DUF1684 domain-containing protein (Asgard group): minibinder design notes

Target, DUF1684 domain-containing protein from the Asgard group: MNYEDMVLKAREEKDKFFRSHPYSPLTTEQKRNFKGLNYFEPDISYRYEVEIKKYEDQRKVSIRTSKGTVQDYIRWGFIEFERDGKINILSVFKQEGENYFFIPFKDKTTGKETYSAGRYIEVEDLGDNIYLLDFNFAYNPYCAYNDNWVCPLTPFENTLEIAIEAGEKKFHE
Starting binder, 68 residues: QEEVSEEEFIKAIIRMFLQMFLQMLRFTYYDGENDEEYFEKIKGFFQYMMDILKKFREEEEEEDEEDQ

Predicted complex (target, then binder):
Amino acid sequence: MNYEDMVLKAREEKDKFFRSHPYSPLTTEQKRNFKGLNYFEPDISYRYEVEIKKYEDQRKVSIRTSKGTVQDYIRWGFIEFERDGKINILSVFKQEGENYFFIPFKDKTTGKETYSAGRYIEVEDLGDNIYLLDFNFAYNPYCAYNDNWVCPLTPFENTLEIAIEAGEKKFHE
Amino acid sequence: QEEVSEEEFIKAIIRMFLQMFLQMLRFTYYDGENDEEYFEKIKGFFQYMMDILKKFREEEEEEDEEDQ
């Protein structure tokens, strides 16, 4: 299948899960009114292959949540990607003992087309310290849908100075 | 219009469900009192993901068999 069809097919499967699955993050009322998640059009130019560069001083950090609590992370390293004539940098975080990178971010779409508290993205390990970073799969924290969730907030350092016009758009007007 | 492999699509589905699973685990209050319900949620997520991947694989196999 071509790239655009792959992205749209994955979005269709997510919509099916959100609409009807018992473990959907939506409330019962939201499921009844659900018309699909909102997205930018698929754009392969937002797909990158990057290295994760470890910070020399991988310090522990406390990331505040939407409910005023904190979650502890290791500020593991950073990724770089080129767009709009700039080198853009995102710090990647992980909890101790886990191999999943957590990458919260904000950009120039934040609070306009996309959720006001920012979005999340994960990377795929391609081997040899190369990771797939594809913003077409950037997604909303569950807190974007309703107040039943507690979500880490984006650290200020992960505020991009460009517009990421890819991935999930805001759920509420 | 870049072509993507079956493996790339499968990885995208796995990644998407892992995202949802991790948000459920990280952002749900878990107090240790409902271990059975917690593990049933974990099993339910993985079973749903595996069912999607099985259907995709079966559709690919049927297409290959119909080609002469």
Both the structures and the shifts in binding described here were computed, by a model that scores predicted interfaces; nothing was measured in the laboratory.

The first variant carried I13L + L22R, both in the binder's first helix. Ile13 had packed against target Ala10 and Glu13, and Leu22 against target Tyr100. If I13L + L22R is tested, it should come out ahead of the parent, so both replacements were carried forward. Leu13 kept the same two neighbours. Arg22 stayed on Tyr100 and added a salt bridge to target Glu122, a pairing of opposite charges that may account for some of the gain, though the two changes were not separated.

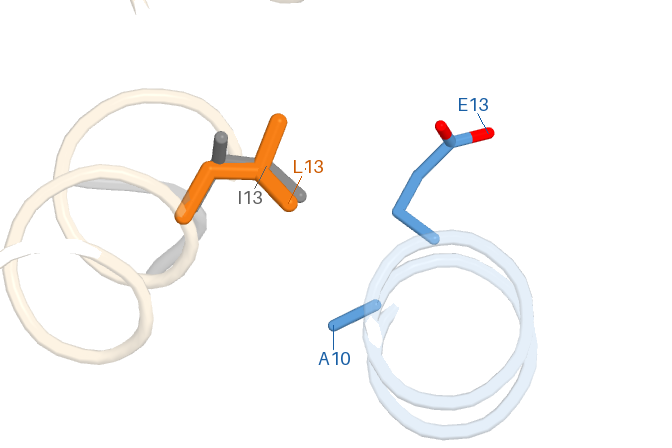
I13L in close-up, with the old side chain gray, the new one orange, and target residues Ala10 and Glu13 blue. Each close-up shows one of several predicted models, with close polar atoms joined by dashes; only those that persist from model to model count as bonds in the text.

Next came F9W + R26L, near the start and at the end of the first helix. Phe9 had sat on target Met1, Met6 and Lys9, while Arg26 formed a salt bridge with target Glu98 and a hydrogen bond to Gln95. For the F9W + R26L variant, predicted affinity for the target fell relative to the parent, which was kept. Trp9 held its neighbours and also reached Ala10. Leu26 made only weak contact with Gln71 and Gln95; having no charge, it could not replace the pairing with Glu98, a likely part of the cost.

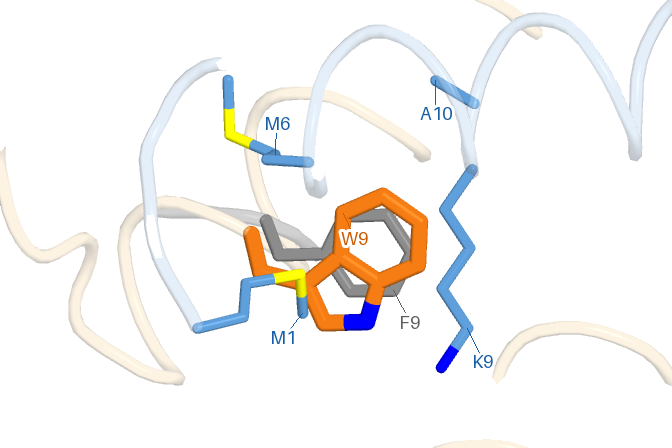
F9W in close-up, with target residues Met1, Met6, Lys9 and Ala10.

V4Y + F27W changed the N-terminal loop and the loop after the first helix. Val4 had packed on target Met1, Tyr3 and Met6, and Phe27 on Tyr120, Val150, Cys151 and Pro152. Each also had a backbone-to-backbone hydrogen bond, to Met1 and Val150 respectively. With V4Y + F27W, the binder likely ranks below the parent, and neither replacement was kept. Both backbone bonds survived, and Tyr4 gained a hydrogen bond to target Arg47. Trp27, however, packed only on Pro152, so its larger ring system may have fitted this spot poorly.

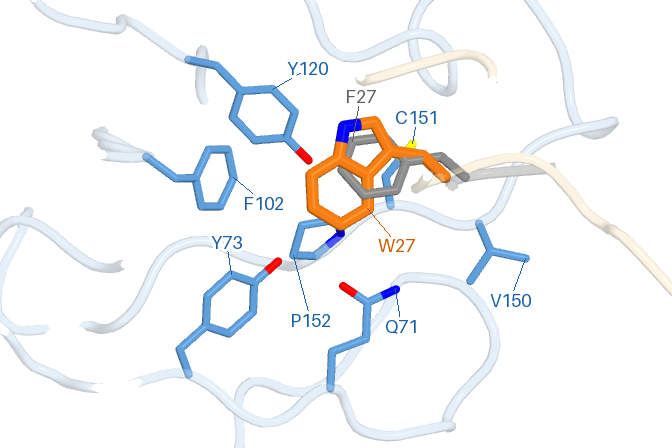
F27W in close-up, with target residues including Tyr120, Val150, Cys151 and Pro152.

K41L + F45H fell in the second helix. Lys41 had packed on target Tyr23 and bonded to that residue's side chain through its own backbone; Phe45 had packed on target Phe17. If K41L + F45H is tested, it should come out behind the parent, which therefore stood. Leu41 touched Tyr23 and Trp149. His45 stayed on Phe17 and gained hydrogen bonds to Tyr142 and to the backbone of Tyr23. These local contacts do not explain the predicted loss.

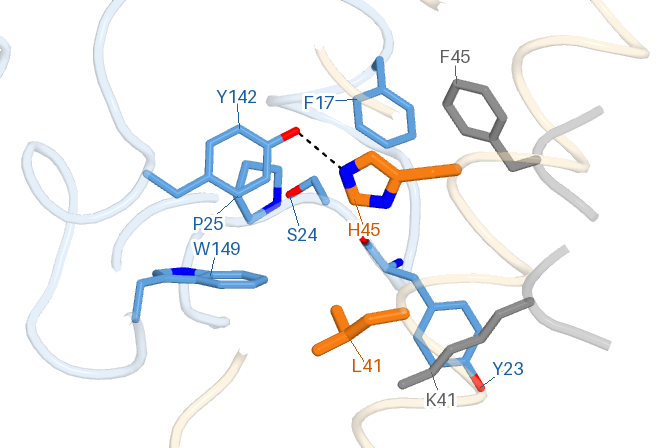
K41L and F45H in close-up, with target residues including Phe17, Tyr23, Tyr142 and Trp149.

Q1L + E3S returned to the N-terminal loop. Gln1 had no steady contact with the target, and Glu3 only brushed target Met1 and Asn2. For the Q1L + E3S variant, predicted affinity for the target stayed about level with the parent, and the replacements were not adopted. Leu1 came just within reach of Asn2, and Ser3 touched the same pair as lightly as Glu3 had. With so little contact before or after, a small effect is unsurprising.

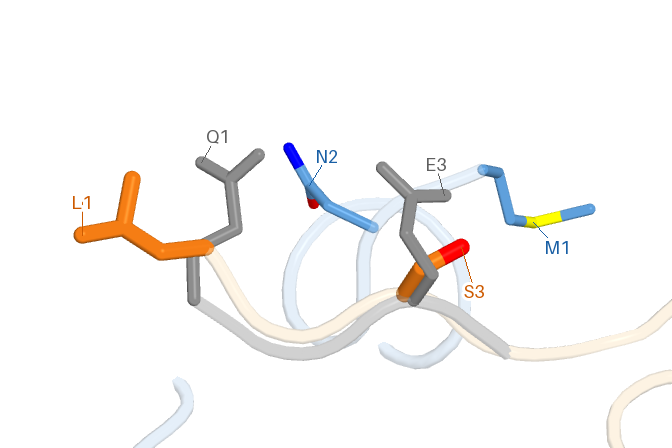
Q1L and E3S in close-up, with target residues Met1 and Asn2.

V4F + R22E + F56Y spanned the N-terminal loop and both helices. Val4 was on target Met1, Tyr3 and Met6, Arg22 was paired with Glu122, and Phe56 lay against Lys9 and Glu13. With V4F + R22E + F56Y, the binder likely ranks below the parent, which was retained. Phe4 shifted towards Ile44 and Arg47 while keeping Tyr3 and Met6, and Tyr56 gained a hydrogen bond to Glu13. Glu22 still packed on Tyr100 but, being acidic, could not pair with Glu122, which is a plausible contributor.

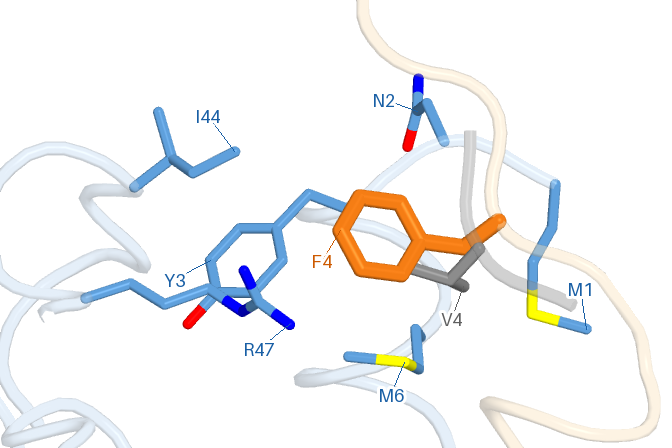
V4F in close-up, with target residues including Tyr3, Met6, Ile44 and Arg47.

F27D + Y30E altered the loop after the first helix. Phe27 was packed on target Tyr120, Val150, Cys151 and Pro152, with a backbone pairing to Val150; Tyr30 had no steady contact. If F27D + Y30E is tested, it should come out ahead of the parent, and this variant became the new parent. Asp27 formed a hydrogen bond to the backbone of target Tyr142 and packed on Tyr142 and Cys151. Glu30 gained a salt bridge to Lys67 and a backbone pairing with Asn148. The opposite charges of Glu30 and Lys67 probably helped, but the two changes were made together.

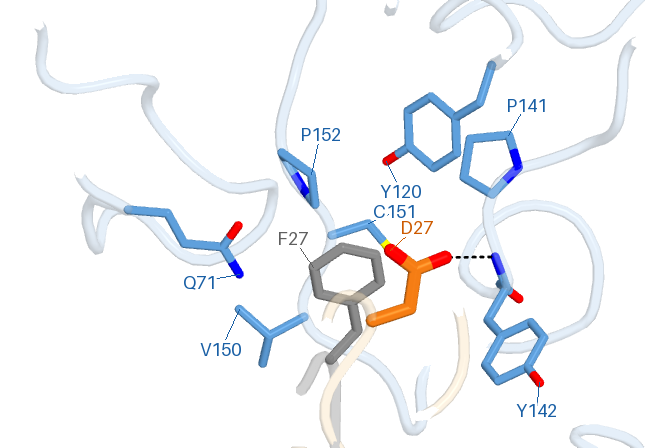
F27D in close-up, with target residues including Tyr120, Tyr142, Val150 and Cys151.

Y29K + Y48E + F56E covered that same loop and the second helix. Tyr29 had packed on target Asn148 and Trp149, Tyr48 on Phe17 and His21, and Phe56 on Glu13. For the Y29K + Y48E + F56E variant, predicted affinity for the target dropped relative to the parent, which was left unchanged. Lys29 kept only Trp149, and both new glutamates lost steady contact. A charged side chain is a poor substitute for an aromatic one beside Phe17, which may explain part of the result.

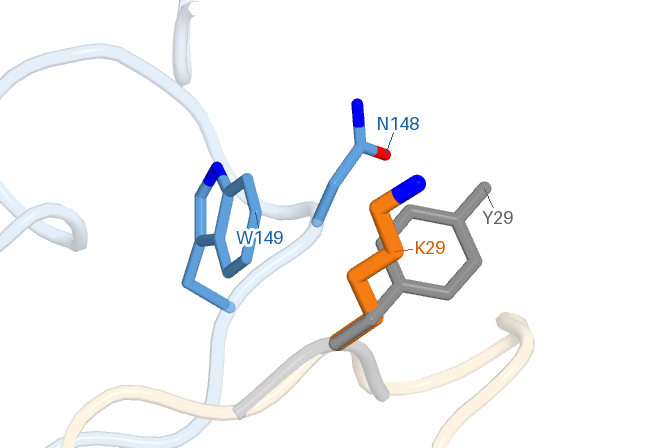
Y29K in close-up, with target residues Asn148 and Trp149.

Q23R + D27R + E30R placed three arginines at the end of the first helix and in the following loop. Gln23 had packed on target Tyr139 and Tyr142 and hydrogen-bonded to the backbone of Asn140; Asp27 was bonded to the backbone of Tyr142, and Glu30 was paired with Lys67. With Q23R + D27R + E30R, the binder likely ranks far below the parent, so none was carried forward. Arg23 packed on Phe102 and Tyr142, while Arg27 and Arg30 found no steady contact. Putting a positive charge at position 30, where Glu30 had met Lys67, probably contributed.

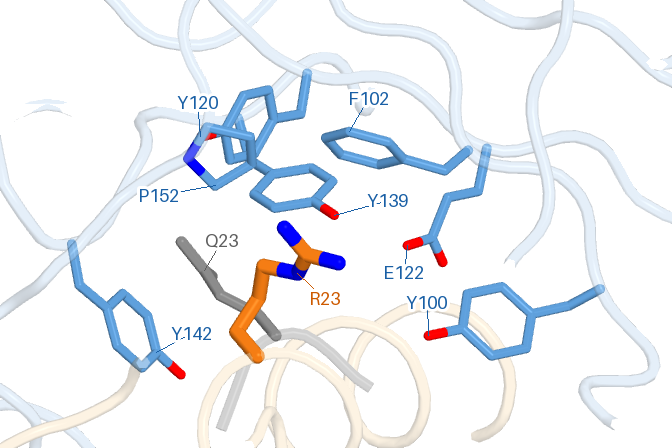
Q23R in close-up, with target residues including Phe102, Glu122, Tyr139 and Tyr142.

M16D + R26M + D27E ran from the middle of the first helix into the loop. Met16 had packed on target Ala10 and Lys14. Arg26, in its current setting, formed a salt bridge with Glu122, a hydrogen bond to Tyr139 and a backbone bond to Gln71, while Asp27 held the backbone of Tyr142. If M16D + R26M + D27E is tested, it should come out far behind the parent, which remained in place. Asp16 moved to Phe137, and Glu27 kept its bond to Tyr142. Met26 kept the bond to Gln71, but an uncharged side chain cannot pair with Glu122, one likely source of the loss.

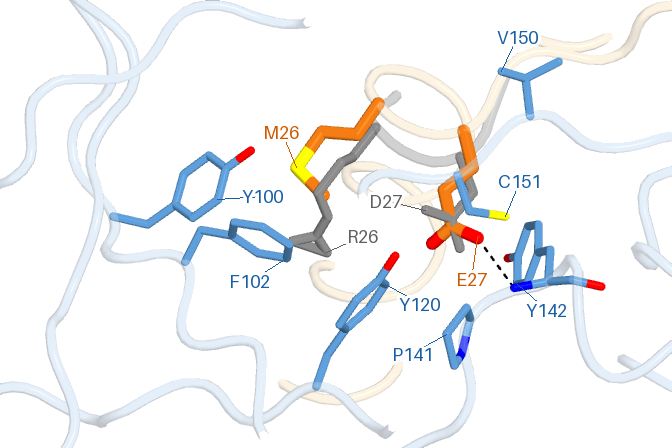
R26M and D27E in close-up, with target residues including Tyr100, Phe102, Tyr142 and Cys151.

E3L + R26F paired the N-terminal loop with the end of the first helix. Glu3 barely met target Met1 and Asn2, while Arg26 had the same Glu122, Tyr139 and Gln71 contacts as before. For the E3L + R26F variant, predicted affinity for the target declined relative to the parent, and the parent stayed. Leu3 packed on Asn2. Phe26 settled among Thr65, Gln71, Val150, Cys151 and Pro152, a broad set of neighbours that may not have made up for the lost charge pairing.

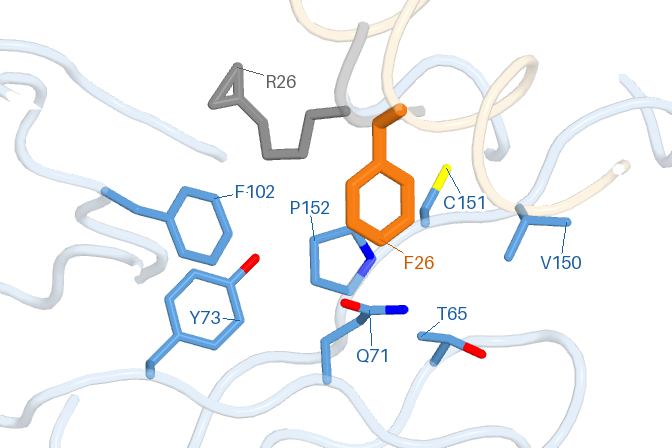
R26F in close-up, with target residues including Thr65, Gln71, Val150 and Pro152.

E3S + Q23F + F45K touched the N-terminal loop and both helices. Glu3 had little contact, Gln23 packed on target Tyr139 and Tyr142 and bonded to the backbone of Asn140, and Phe45 packed on Phe17. With E3S + Q23F + F45K, the binder likely ranks far below the parent, which was kept. Ser3 changed little. Phe23 retained only Tyr142, and Lys45 left Phe17 for Tyr23. Phe23 has no polar group with which to replace the bond to Asn140, a probable factor, though not one isolated from F45K.

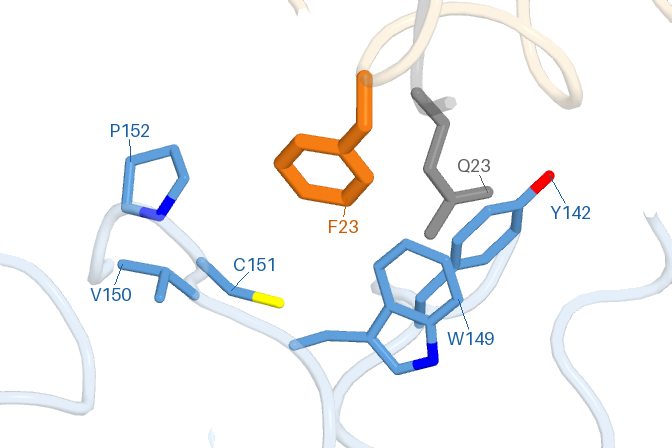
Q23F in close-up, the old binder laid onto the new pose, with target residues including Tyr142, Trp149 and Cys151.

Q23I + D27E again involved the end of the first helix and the adjoining loop. Gln23 had the contacts just described, and Asp27 was bonded to the backbone of target Tyr142 and packed on Tyr142 and Cys151. If Q23I + D27E is tested, it should come out far behind the parent, so neither replacement was retained. Glu27 kept the Tyr142 backbone bond and added one to Tyr120. Ile23 still packed on Tyr139 and Tyr142 but, being nonpolar, lost the bond to Asn140, which may be where much of the cost lay.

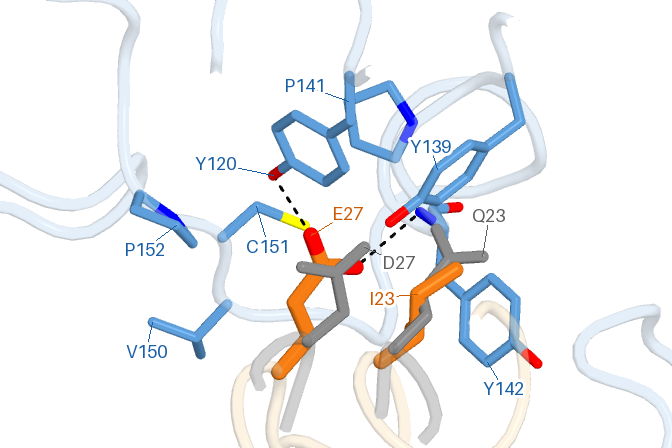
Q23I and D27E in close-up, with target residues including Tyr120, Tyr139, Tyr142 and Cys151.

A12I + Y48F placed one replacement in each helix. Ala12 had packed on target Met6, and Tyr48 on Phe17 and His21. For the A12I + Y48F variant, predicted affinity for the target slipped below that of the parent, which was not replaced. Ile12 kept Met6 and added Phe137, and Phe48 kept both of its neighbours. The contacts at these two positions do not explain the result, although Val4, elsewhere on the binder, lost its packing on Met1, Asn2 and Tyr3.

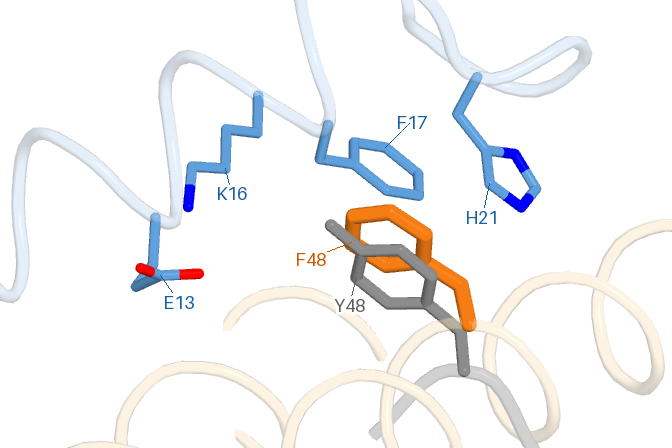
Y48F in close-up, with target residues Glu13, Lys16, Phe17 and His21.

R26M + T28F lay at the end of the first helix and just beyond it. Arg26 was engaged with target Glu122, Tyr139 and Gln71, and Thr28 shared a backbone-to-backbone hydrogen bond with Val150. With R26M + T28F, the binder likely ranks below the parent, which continued unchanged. Met26 packed on Gln71 and Pro152 without any polar bond, and Phe28 had no steady contact. Losing the charge pairing with Glu122 probably mattered, as may the missing bond to Val150.

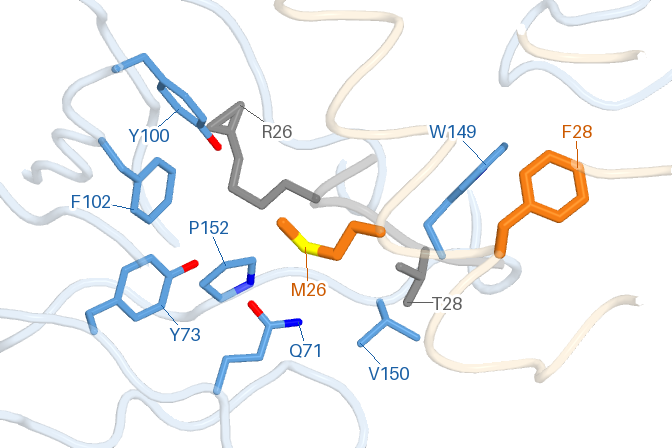
R26M and T28F in close-up, with target residues including Gln71, Phe102, Val150 and Pro152.

M16E + I52K put a charge into each helix. Met16 had packed on target Ala10 and Lys14, and Ile52 on Glu13. If M16E + I52K is tested, it should come out far behind the parent, and the parent was kept. Glu16 packed on Phe137 instead of its former neighbours. Lys52 formed a salt bridge with Glu13 but also sat close to target Lys16, whose like charge may have offset that gain.

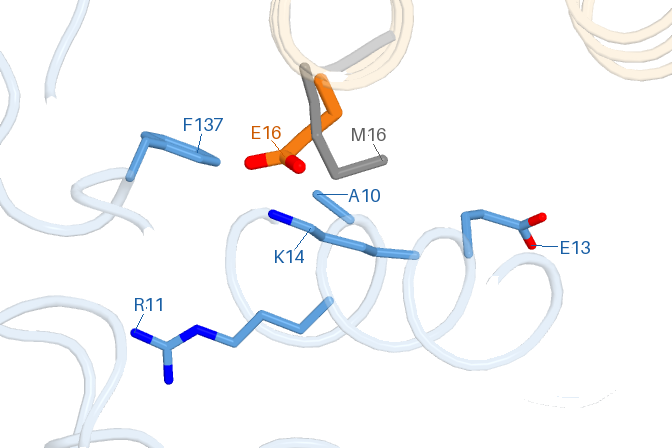
M16E in close-up, with target residues including Ala10, Glu13, Lys14 and Phe137.

Q1N + G44S + M50I combined the N-terminal loop with two second-helix positions. Gln1 and Met50 had no steady contact, and Gly44 only grazed target Tyr23. For the Q1N + G44S + M50I variant, predicted affinity for the target rose relative to the parent, and all three replacements were adopted. Asn1 packed on Asn2 and Glu4 and hydrogen-bonded to Glu4. Ser44 packed on Tyr23 and hydrogen-bonded to His21, while Ile50 still touched nothing steadily. The new polar contacts are the likeliest reason, with no way to divide the credit.

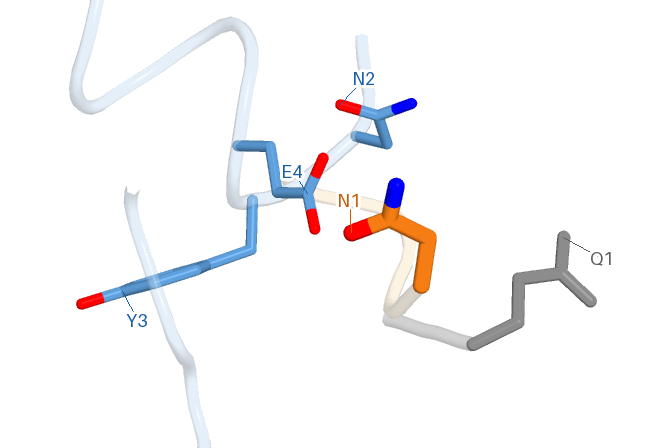
Q1N in close-up, with target residues Asn2, Tyr3 and Glu4.

This variant was the overall best, and was predicted to bind far better than the starting design. It carries I13L, L22R, F27D, Y30E, Q1N, G44S and M50I: NEEVSEEEFIKALIRMFLQMFRQMLRDTYEDGENDEEYFEKIKSFFQYMIDILKKFREEEEEEDEEDQ

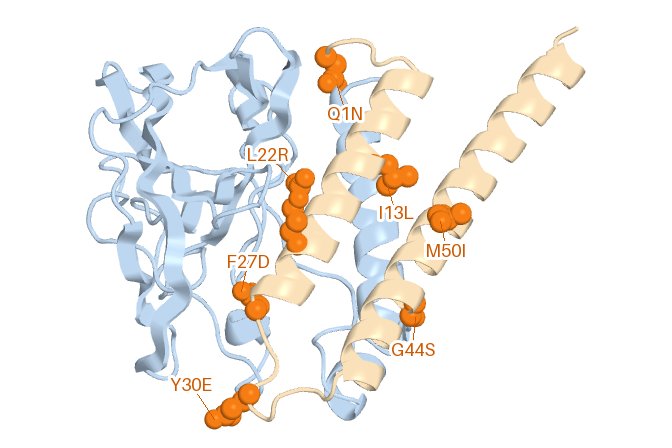
The whole final complex, target pale blue and binder pale orange, with the side chains that differ from the start as orange spheres.

For this target, the predictions favor a first helix that is greasy on one part and polar on another. Phe9, Leu13, Met16 and Met20 cover the target's N-terminal helix, around Met6, Ala10 and Lys14. Acidic replacements at position 16 came with large predicted losses, though always alongside other changes. Further along, Arg22 and Arg26 both pair with target Glu122, so positive side chains are favored there; every uncharged replacement tried at position 26 sat in a variant that did worse. Position 23 appears to need a side chain that can both pack on Tyr139 and Tyr142 and hydrogen-bond to the backbone of Asn140. Gln does this, and the variants with Arg, Phe or Ile there all fell far behind, again in combination with other edits.

In the loop that follows, the predictions favor a short acid at position 27, facing the backbone of Tyr142, and an acid at position 30, facing Lys67. Arginine is best avoided at both. Whether Glu could serve at position 27 remains open, because it was only tried beside other disruptive changes. On the second helix, aromatic residues at 45 and 48 suit Phe17 and His21, and a small polar residue at 44 can reach His21. At the N-terminus, Val4 looks better left alone than enlarged to Tyr or Phe, while position 3 seems tolerant. Since every variant changed at least two residues, these are leanings to test one replacement at a time.